The binder covers a mixed surface on a DUF6647 domain-containing protein from Roseobacteraceae: a patch of helices rich in aromatic and other hydrophobic side chains, bordered by loops carrying polar and charged groups.

The target's sequence is: MEGLIDLLLSFVEDHSAYNVAGMDHPVVVEVSRQDLTKQFFRGRAHMMPADGVEERLNALYVAGRDGPDVIFIVPAEEVSGASYFDNPHDNPLWREILLHELVHHAQNQQGGETWSCVSRGEAEAYEIGGVYLETLGLPDPMSNRNIWKDLYESC

The starting design is an 87-residue minibinder: GNFMSEEEAEKELYKLLRRMKKAKNEIELLLALREFMKAVKNGKLSKEILEELQEELEKILLEKGVPPQRIFHFSEEIEKKIEEQNQ

Predicted complex (target, then binder):
Amino acid sequence: MEGLIDLLLSFVEDHSAYNVAGMDHPVVVEVSRQDLTKQFFRGRAHMMPADGVEERLNALYVAGRDGPDVIFIVPAEEVSGASYFDNPHDNPLWREILLHELVHHAQNQQGGETWSCVSRGEAEAYEIGGVYLETLGLPDPMSNRNIWKDLYESC
Amino acid sequence: GNFMSEEEAEKELYKLLRRMKKAKNEIELLLALREFMKAVKNGKLSKEILEELQEELEKILLEKGVPPQRIFHFSEEIEKKIEEQNQ
């Protein structure tokens, strides 16, 4: 896990202004979609799916207050393409999900200007994730990524 | 939008929510969402109205199949607008 975080943070550094040297690693915890859903909809219980599971939810970054930053992520075995790998953590689609949250970690550690508008942080994360998939020659599962990026940047 | 009353701004924002609900595809949805967020940013609206708009926006986007991760960032922008206006 630590080696993978180093690899993905190096990708963030190569495609952003962030310097990842000396950056603390977040704790990465694989959790069920039910637990991820419960965590995500805290404070918005009226929007919780009736069966307690939001299938479109893949990860959540939580900035630490008195402890480490945490990334909650779906089990790698549950992500499309996992069966092609002896180790599901080698699946680039799961790694891109993790990469998106690692961009938020870099933003939290160093991204003062990015936080002037919360949506710009999301635009940056989607841009870096798109470059990752393109670099690997993979199809992009996100439709209209550039329109979404522009929408998030327009704040 | 500079000279709209609160009532006029509210009506315009609900019109944009209806446009999102009627959107036939993702591009139409995103264009209406862009105009909605622009109008929220430029308008002066009470906390109560902004909270109602936020809840309706979330419901519509979830109904349209937008992943919650993408929705709640717009909710956070509305929450920031509420905080700015209460100062």
């Amino acid at each position: 896990m630590e080696g993978l975080i180093d690899l993905l943070l190096s990708f963030v550094e190569d495609h952003s202004a962030y310097n990842v040297a000396g950056m603390d690693h977040p704790v990465v915890v694989e959790v069920s979609r039910q637990d991820l859903t419960k965590q995500f909809f805290r404070g918005r219980a009226h929007m919780m799916p009736a069966d307690g599971v939001e299938e479109r939810l893949n990860a959540l970054y939580v900035a630490g207050r008195d402890g480490p930053d945490v990334i909650f992520i779906v089990p790698a075995e549950e992500v499309s393409g996992a069966s092609y790998f002896d180790n599901p953590h080698d699946n680039p689609l799961w790694r891109e999900i993790l990469l998106h949250e690692l961009v938020h970690h870099a933003q939290n550690q160093q991204g003062g200007e990015t936080w002037s508008c919360v949506s710009r942080g999301e635009a940056e994360a989607y841009e870096i994730g798109g470059v990752y998939l393109e670099t690997l020659g993979l199809p992009d599962p996100m439709s209209n990524r550039n329109i979404w990026k522009d929408l998030y940047e327009s704040c | 939008g500079n000279f709209m009353s609160e009532e006029e701004a509210e009506k315009e924002l609900y019109k944009l929510l209806r446009r999102m609900k009627k959107a036939k595809n993702e591009i139409e949805l995103l264009l209406a969402l862009r105009e909605f967020m622009k109008a929220v940013k430029n308008g002066k609206l009470s906390k109560e109205i902004l909270e109602e708009l936020q809840e309706e926006l979330e419901k519509i986007l979830l109904e349209k199949g937008v992943p919650p991760q993408r929705i709640f960032h717009f909710s956070e922008e509305i929450e920031k607008k509420i905080e700015e206006q209460n100062q």

Every structure and outcome here comes from computer prediction, and none was measured in a lab. Each variant carries mutations in the binder and is compared with the incumbent, the best design up to that point.

## Position 72

What happens when the binder's phenylalanine 72 is changed to aspartate? The ring lies against the target's Phe40, Phe41 and Arg44.

Computed binding holds about level, and the starting design stays. Asp72 leaves Phe41 and forms a salt bridge with Arg44, while the binder's Glu79 loses its own bridge to that arginine. One charge pair may simply be replacing another.

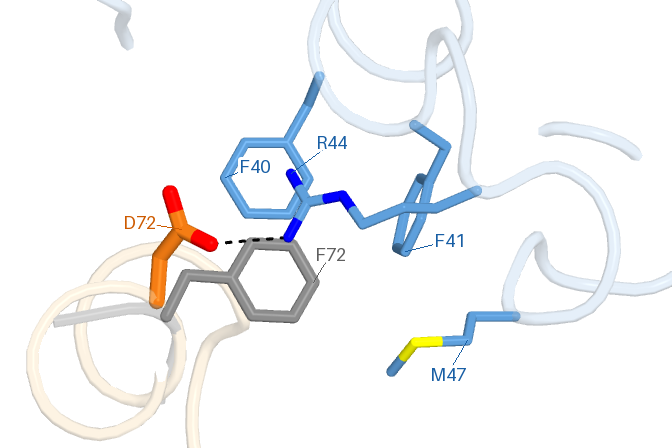
Phenylalanine 72 to aspartate beside Phe40, Phe41, Arg44 and Met47, with the old side chain gray, the new one orange and the target's residues blue. In every panel, a dashed line is a polar contact in that particular model; only those that persist from model to model count as bonds in the text.

## Positions 26 and 30

How does the binder take glutamate 26 to methionine together with leucine 30 to phenylalanine? Glu26 hydrogen-bonds to the target's Ser143, Asn144 and Trp148, and Leu30 rests on Ile147 and Trp148.

Predicted affinity is lower, and the pair is dropped. The variant cannot be placed reliably on the target. Lost hydrogen bonds or added bulk could be responsible.

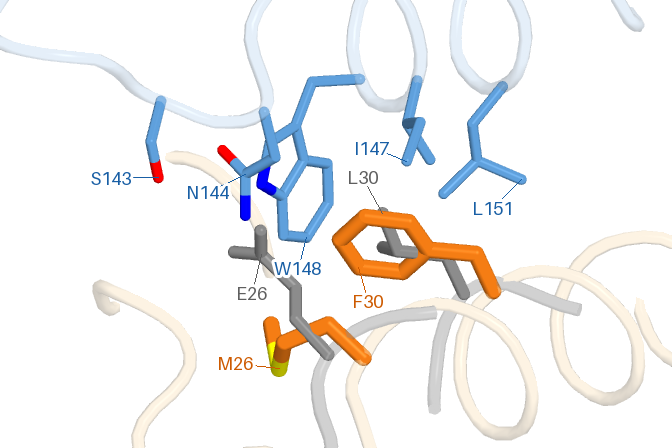
Glutamate 26 to methionine and leucine 30 to phenylalanine, near the target's Ser143, Asn144, Ile147 and Trp148.

## Methionine at 58

What does glutamate 58 to methionine do? In the binder's third helix, Glu58 forms a salt bridge with the target's Arg44 and touches Met47.

The prediction hardly moves, so glutamate stays. Met58 keeps the Met47 contact without the bridge, suggesting that this charge pair is dispensable.

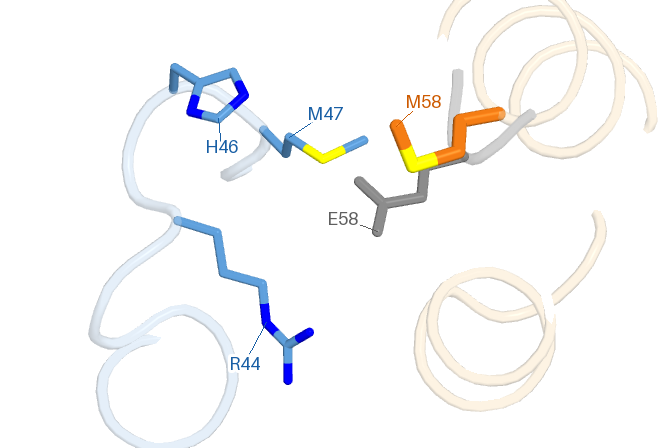
Glutamate 58 to methionine, with the target's Arg44, His46 and Met47.

## Positions 67 and 76

What follows from proline 67 to phenylalanine plus glutamate 76 to aspartate? Pro67, in a binder loop, only grazes the target's Arg56, and Glu76 just brushes Val118.

This variant comes out behind in the prediction and is set aside. Its placement is uncertain, and such faint original contacts explain little. Proline may help shape the loop, but either mutation could be the cause.

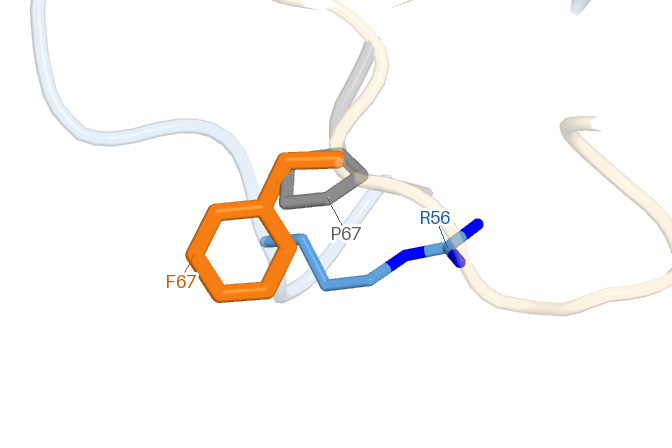
Proline 67 to phenylalanine, near the target's Arg56.

## Tyrosine at 74

How does phenylalanine 74 to tyrosine fare? From the binder's fourth helix, Phe74 meets the target's Trp148, Leu151 and Tyr152.

Computed binding goes down, and phenylalanine stays. No dependable bound structure emerges. The added hydroxyl may be too bulky or too polar for this hydrophobic spot.

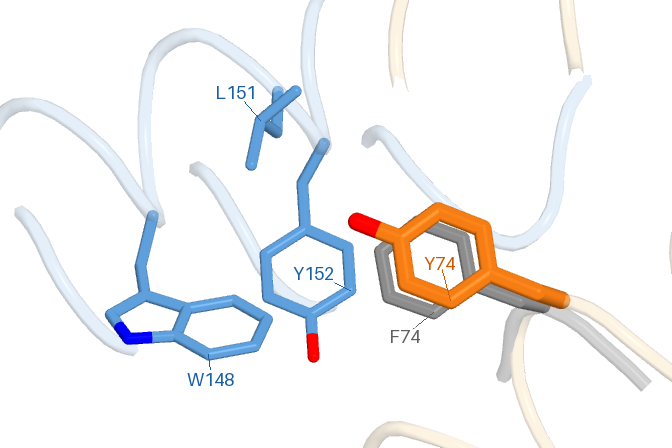
Phenylalanine 74 to tyrosine, facing the target's Trp148, Leu151 and Tyr152.

## Position 68

What about proline 68 to tyrosine? Pro68 begins the binder's fourth helix, touching the target's Phe40, Phe41 and Glu54.

Predicted affinity is about the same, and proline is retained. Tyr68 keeps both phenylalanines, reaches Met47 and hydrogen-bonds to Arg44. Those gains may be offset by leaving Glu54 and by the binder's Arg70 no longer leaning on the target's Tyr126.

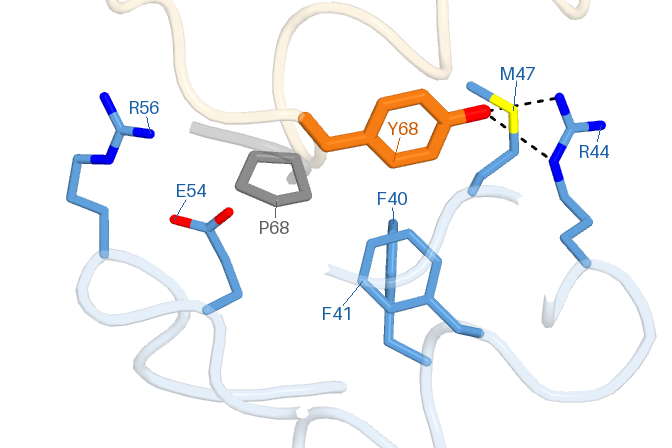
Proline 68 to tyrosine, among the target's Phe40, Phe41, Arg44, Met47 and Glu54.

## Position 41

What is the effect of lysine 41 to histidine? Lys41, in the binder's second helix, hydrogen-bonds to the backbone of the target's Cys155.

Computed binding goes up, making this the new incumbent. His41 has no lasting contact with the target, though the binder's Gln69 now reaches the target's Phe40. The contacts offer no clear explanation.

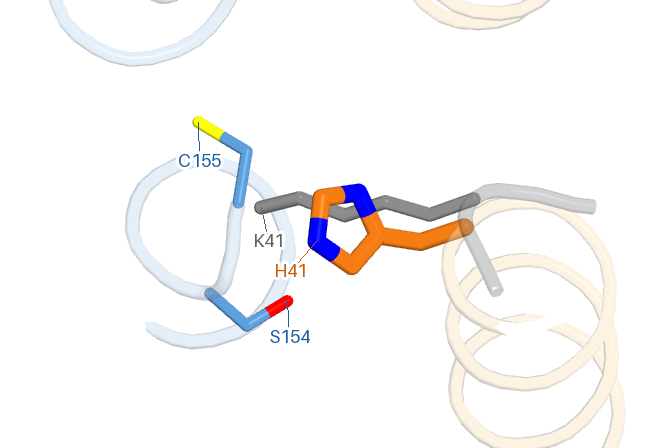
Lysine 41 to histidine, beside the target's Ser154 and Cys155.

## Leucine at 74

How does phenylalanine 74 to leucine play out? The ring sits against the target's Trp148, Leu151 and Tyr152.

Predicted affinity is much higher, and leucine is carried forward. Leu74 keeps Leu151 and Tyr152 but lets go of Trp148, and the binder's Arg34 gains a salt bridge with the target's Asp150. A smaller hydrophobic group probably lets the helix settle better, consistent with tyrosine's result.

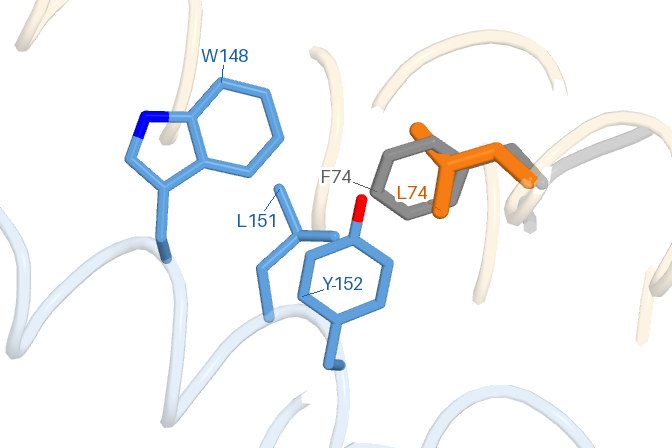
Phenylalanine 74 to leucine, with the target's Trp148, Leu151 and Tyr152.

## Isoleucine at 58

What does glutamate 58 to isoleucine bring? In the incumbent, Glu58 pairs with the target's Arg44.

The variant comes out far behind in the prediction and is discarded. Ile58 touches Arg44 and Met47, but the binder's Leu62 loses Met47 and its Phe72 loses Arg44. Since methionine was tolerated, albeit in the starting design, lost charge alone is an unlikely reason. Isoleucine's branching close to the backbone may suit this helix poorly.

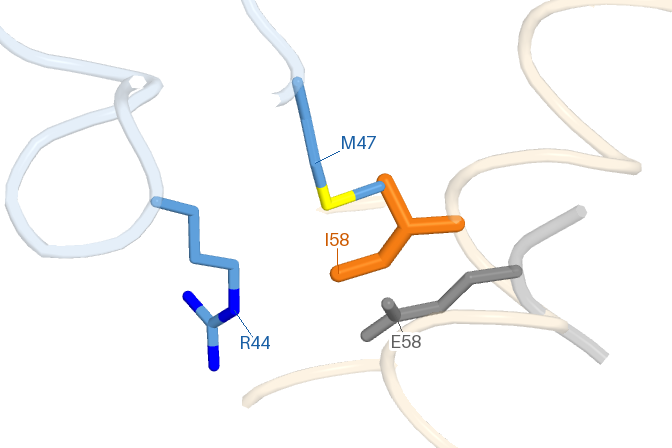
Glutamate 58 to isoleucine, next to the target's Arg44 and Met47.

## Position 34

What happens with arginine 34 to isoleucine? Arg34, on the binder's second helix, currently forms a salt bridge with the target's Asp150.

Computed binding goes up, and the variant takes over. Ile34 lies against Asp150 and Leu151, and the binder's Glu26 regains a hydrogen bond to Trp148 that vanished when Leu74 arrived. Covering the target's leucine may be worth more than the charge pair.

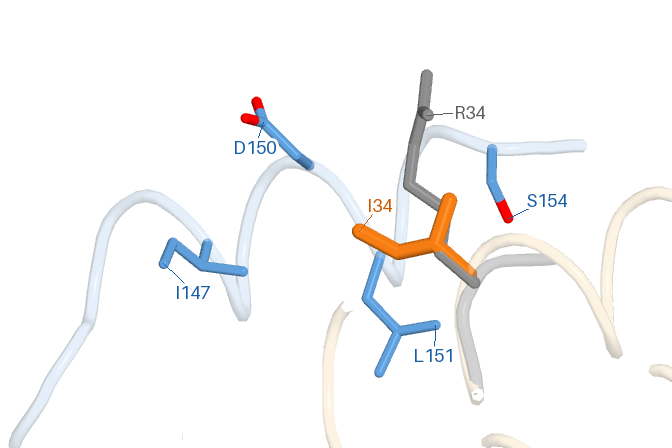
Arginine 34 to isoleucine, near the target's Ile147, Asp150, Leu151 and Ser154.

## Position 42

Does asparagine 42 to histidine matter? The binder's Asn42 makes no persistent contact with the target.

Predicted affinity is essentially unchanged, and the incumbent stands. His42 also stays clear of the target, which likely explains the tie.

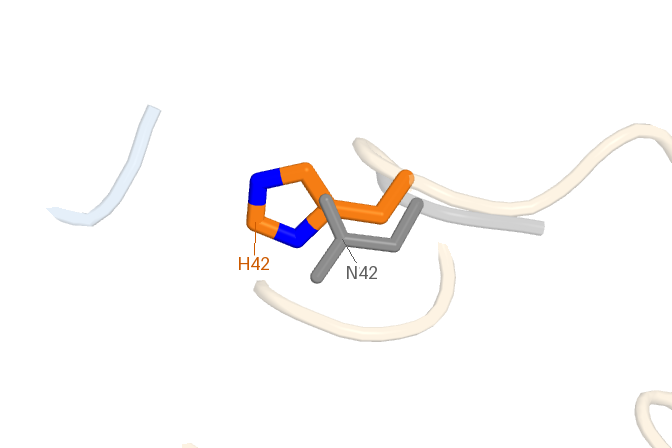
Asparagine 42 to histidine, with no target residue close enough to be drawn.

## Positions 31 and 77

How do leucine 31 to tyrosine and glutamate 77 to serine work together? Leu31 has no stable target contact, while Glu77 lies along the target's Cys117, Val118 and Ser119, hydrogen-bonding to the latter two.

The pair comes out ahead in the prediction, and both are kept. Tyr31 reaches Ile147, Ser77 retains a hydrogen bond to the Val118 backbone, and the binder's Met37 now meets Val118. Wider hydrophobic coverage or a closer fit to the loop could explain it; neither mutation is tested alone.

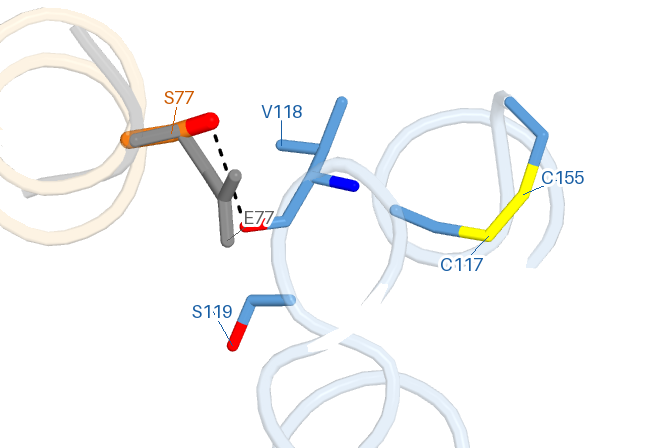
Glutamate 77 to serine, beside the target's Cys117, Val118 and Ser119.

## Position 70

What comes of arginine 70 to histidine? Arg70 stretches across the target's Met142 and Trp148, and its backbone hydrogen-bonds to Tyr152.

Predicted affinity is higher, so histidine joins the incumbent. His70 nestles against Tyr126 and Trp148 and hydrogen-bonds to Tyr152, while the binder's His73 gains the target's Trp115. A compact polar ring plausibly suits these aromatics better than a long, charged chain.

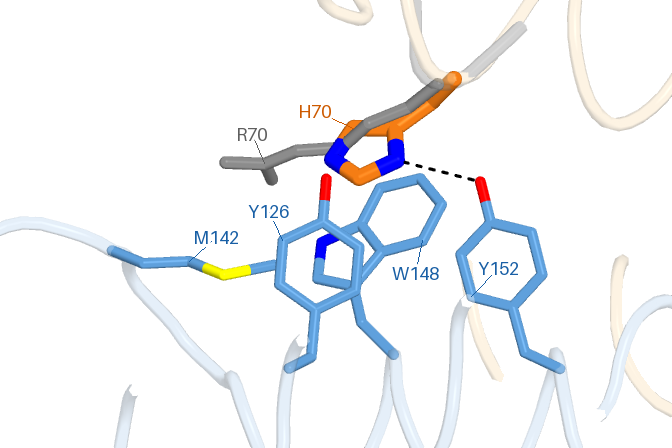
Arginine 70 to histidine, among the target's Tyr126, Met142, Trp148 and Tyr152.

## Glutamine at 74

Where does leucine 74 to glutamine lead? Leu74 contacts the target's Leu151 and Tyr152.

Computed binding goes down sharply, and leucine remains. Gln74 keeps only Leu151, and the binder's His73 loses the target's Trp115 and Ser119. Glutamine is close to leucine in size, so the likely cost is a polar amide in hydrophobic surroundings.

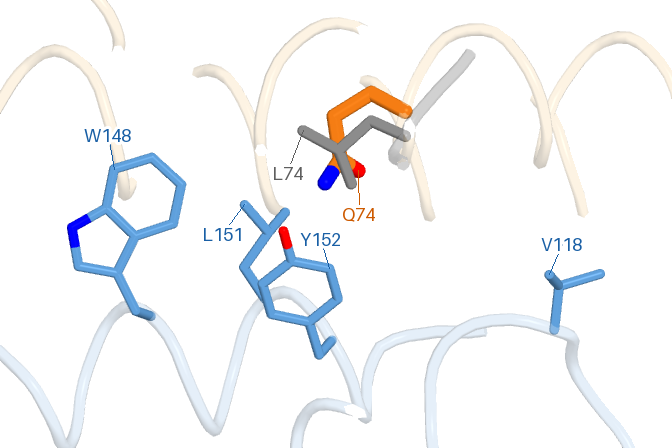
Leucine 74 to glutamine, with the target's Val118, Trp148, Leu151 and Tyr152.

## Positions 30 and 38

What results from leucine 30 to valine with lysine 38 to glutamine? Leu30 sits on the target's Ile147 and Trp148, and Lys38 touches Ser154.

The variant comes out behind in the prediction and is not kept. Val30 adds Leu151 and Gln38 shifts to Cys155, but the binder's Met37, His41 and His73 lose the target's Leu151, Val118 and Trp115, respectively. The second helix may have shifted, though neither mutation can be singled out.

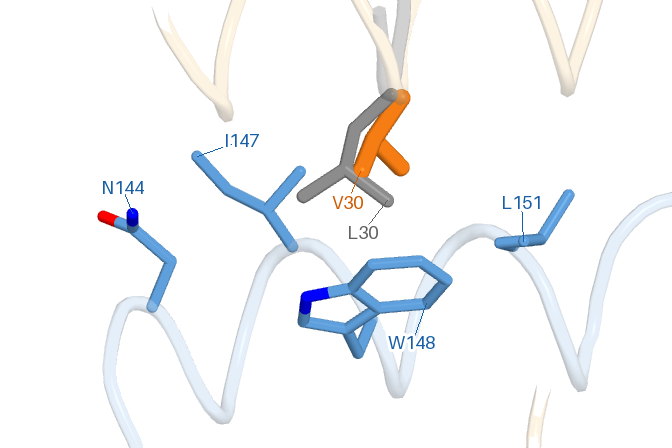
Leucine 30 to valine, near the target's Asn144, Ile147, Trp148 and Leu151.

## Arginine at 38

What does lysine 38 to arginine change? The binder's Lys38 rests against the target's Ser154.

Computed binding stays about where it was, and so does the incumbent. Arg38 makes the same contact, as might be expected of another long, positive side chain.

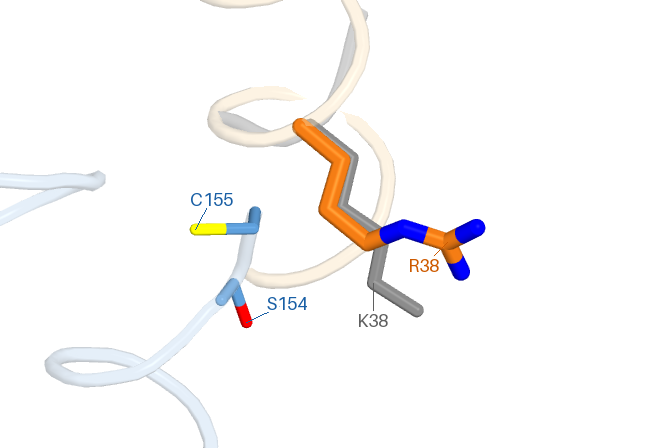
Lysine 38 to arginine, beside the target's Ser154 and Cys155.

## What this target wants

The best design overall is the variant that introduced His70, and it also carries Tyr31, Ile34, His41, Leu74 and Ser77. Its predicted affinity is much higher than the starting design's, and its interface is modelled with confidence.

Its sequence is: GNFMSEEEAEKELYKLLRRMKKAKNEIELLYALIEFMKAVHNGKLSKEILEELQEELEKILLEKGVPPQHIFHLSESIEKKIEEQNQ

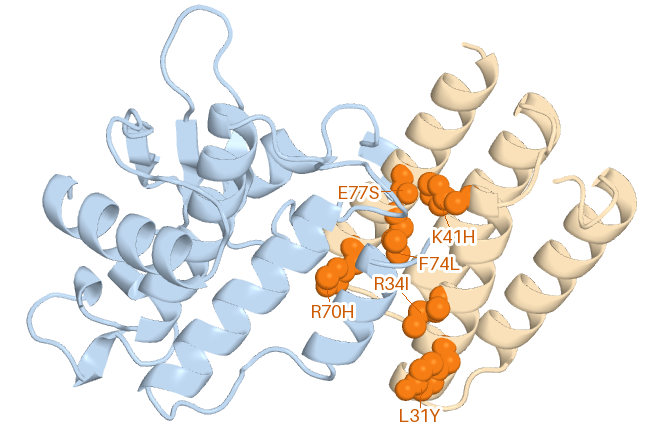
The whole final complex, with the target pale blue, the binder pale orange and the side chains that differ from the start as orange spheres.

The predictions favor hydrophobic coverage of the target's Ile147, Trp148, Leu151 and Tyr152. Binder position 74 is especially sensitive and prefers leucine, compact and nonpolar, to an aromatic ring or an amide. Histidine at 70 suits the aromatic cluster, and isoleucine at 34 suits Leu151. Tyr31 and Ser77 are supported only as a pair, and His41 is favored for unclear reasons.

In the modelled complex, the binder's Pro68, Gln69 and Phe72 cover the target's Phe40 and Phe41, although 68 tolerates tyrosine and 72 aspartate. The binder's Glu26 bonds to Ser143 and Asn144, and its Glu58 and Glu79 pair with Arg44, though salt bridges appear replaceable.

The predictions argue against tyrosine or glutamine at 74 and isoleucine at 58. They also suggest caution with Glu26, Leu30, Pro67 and Glu76, which were changed only in double mutants with lower computed binding.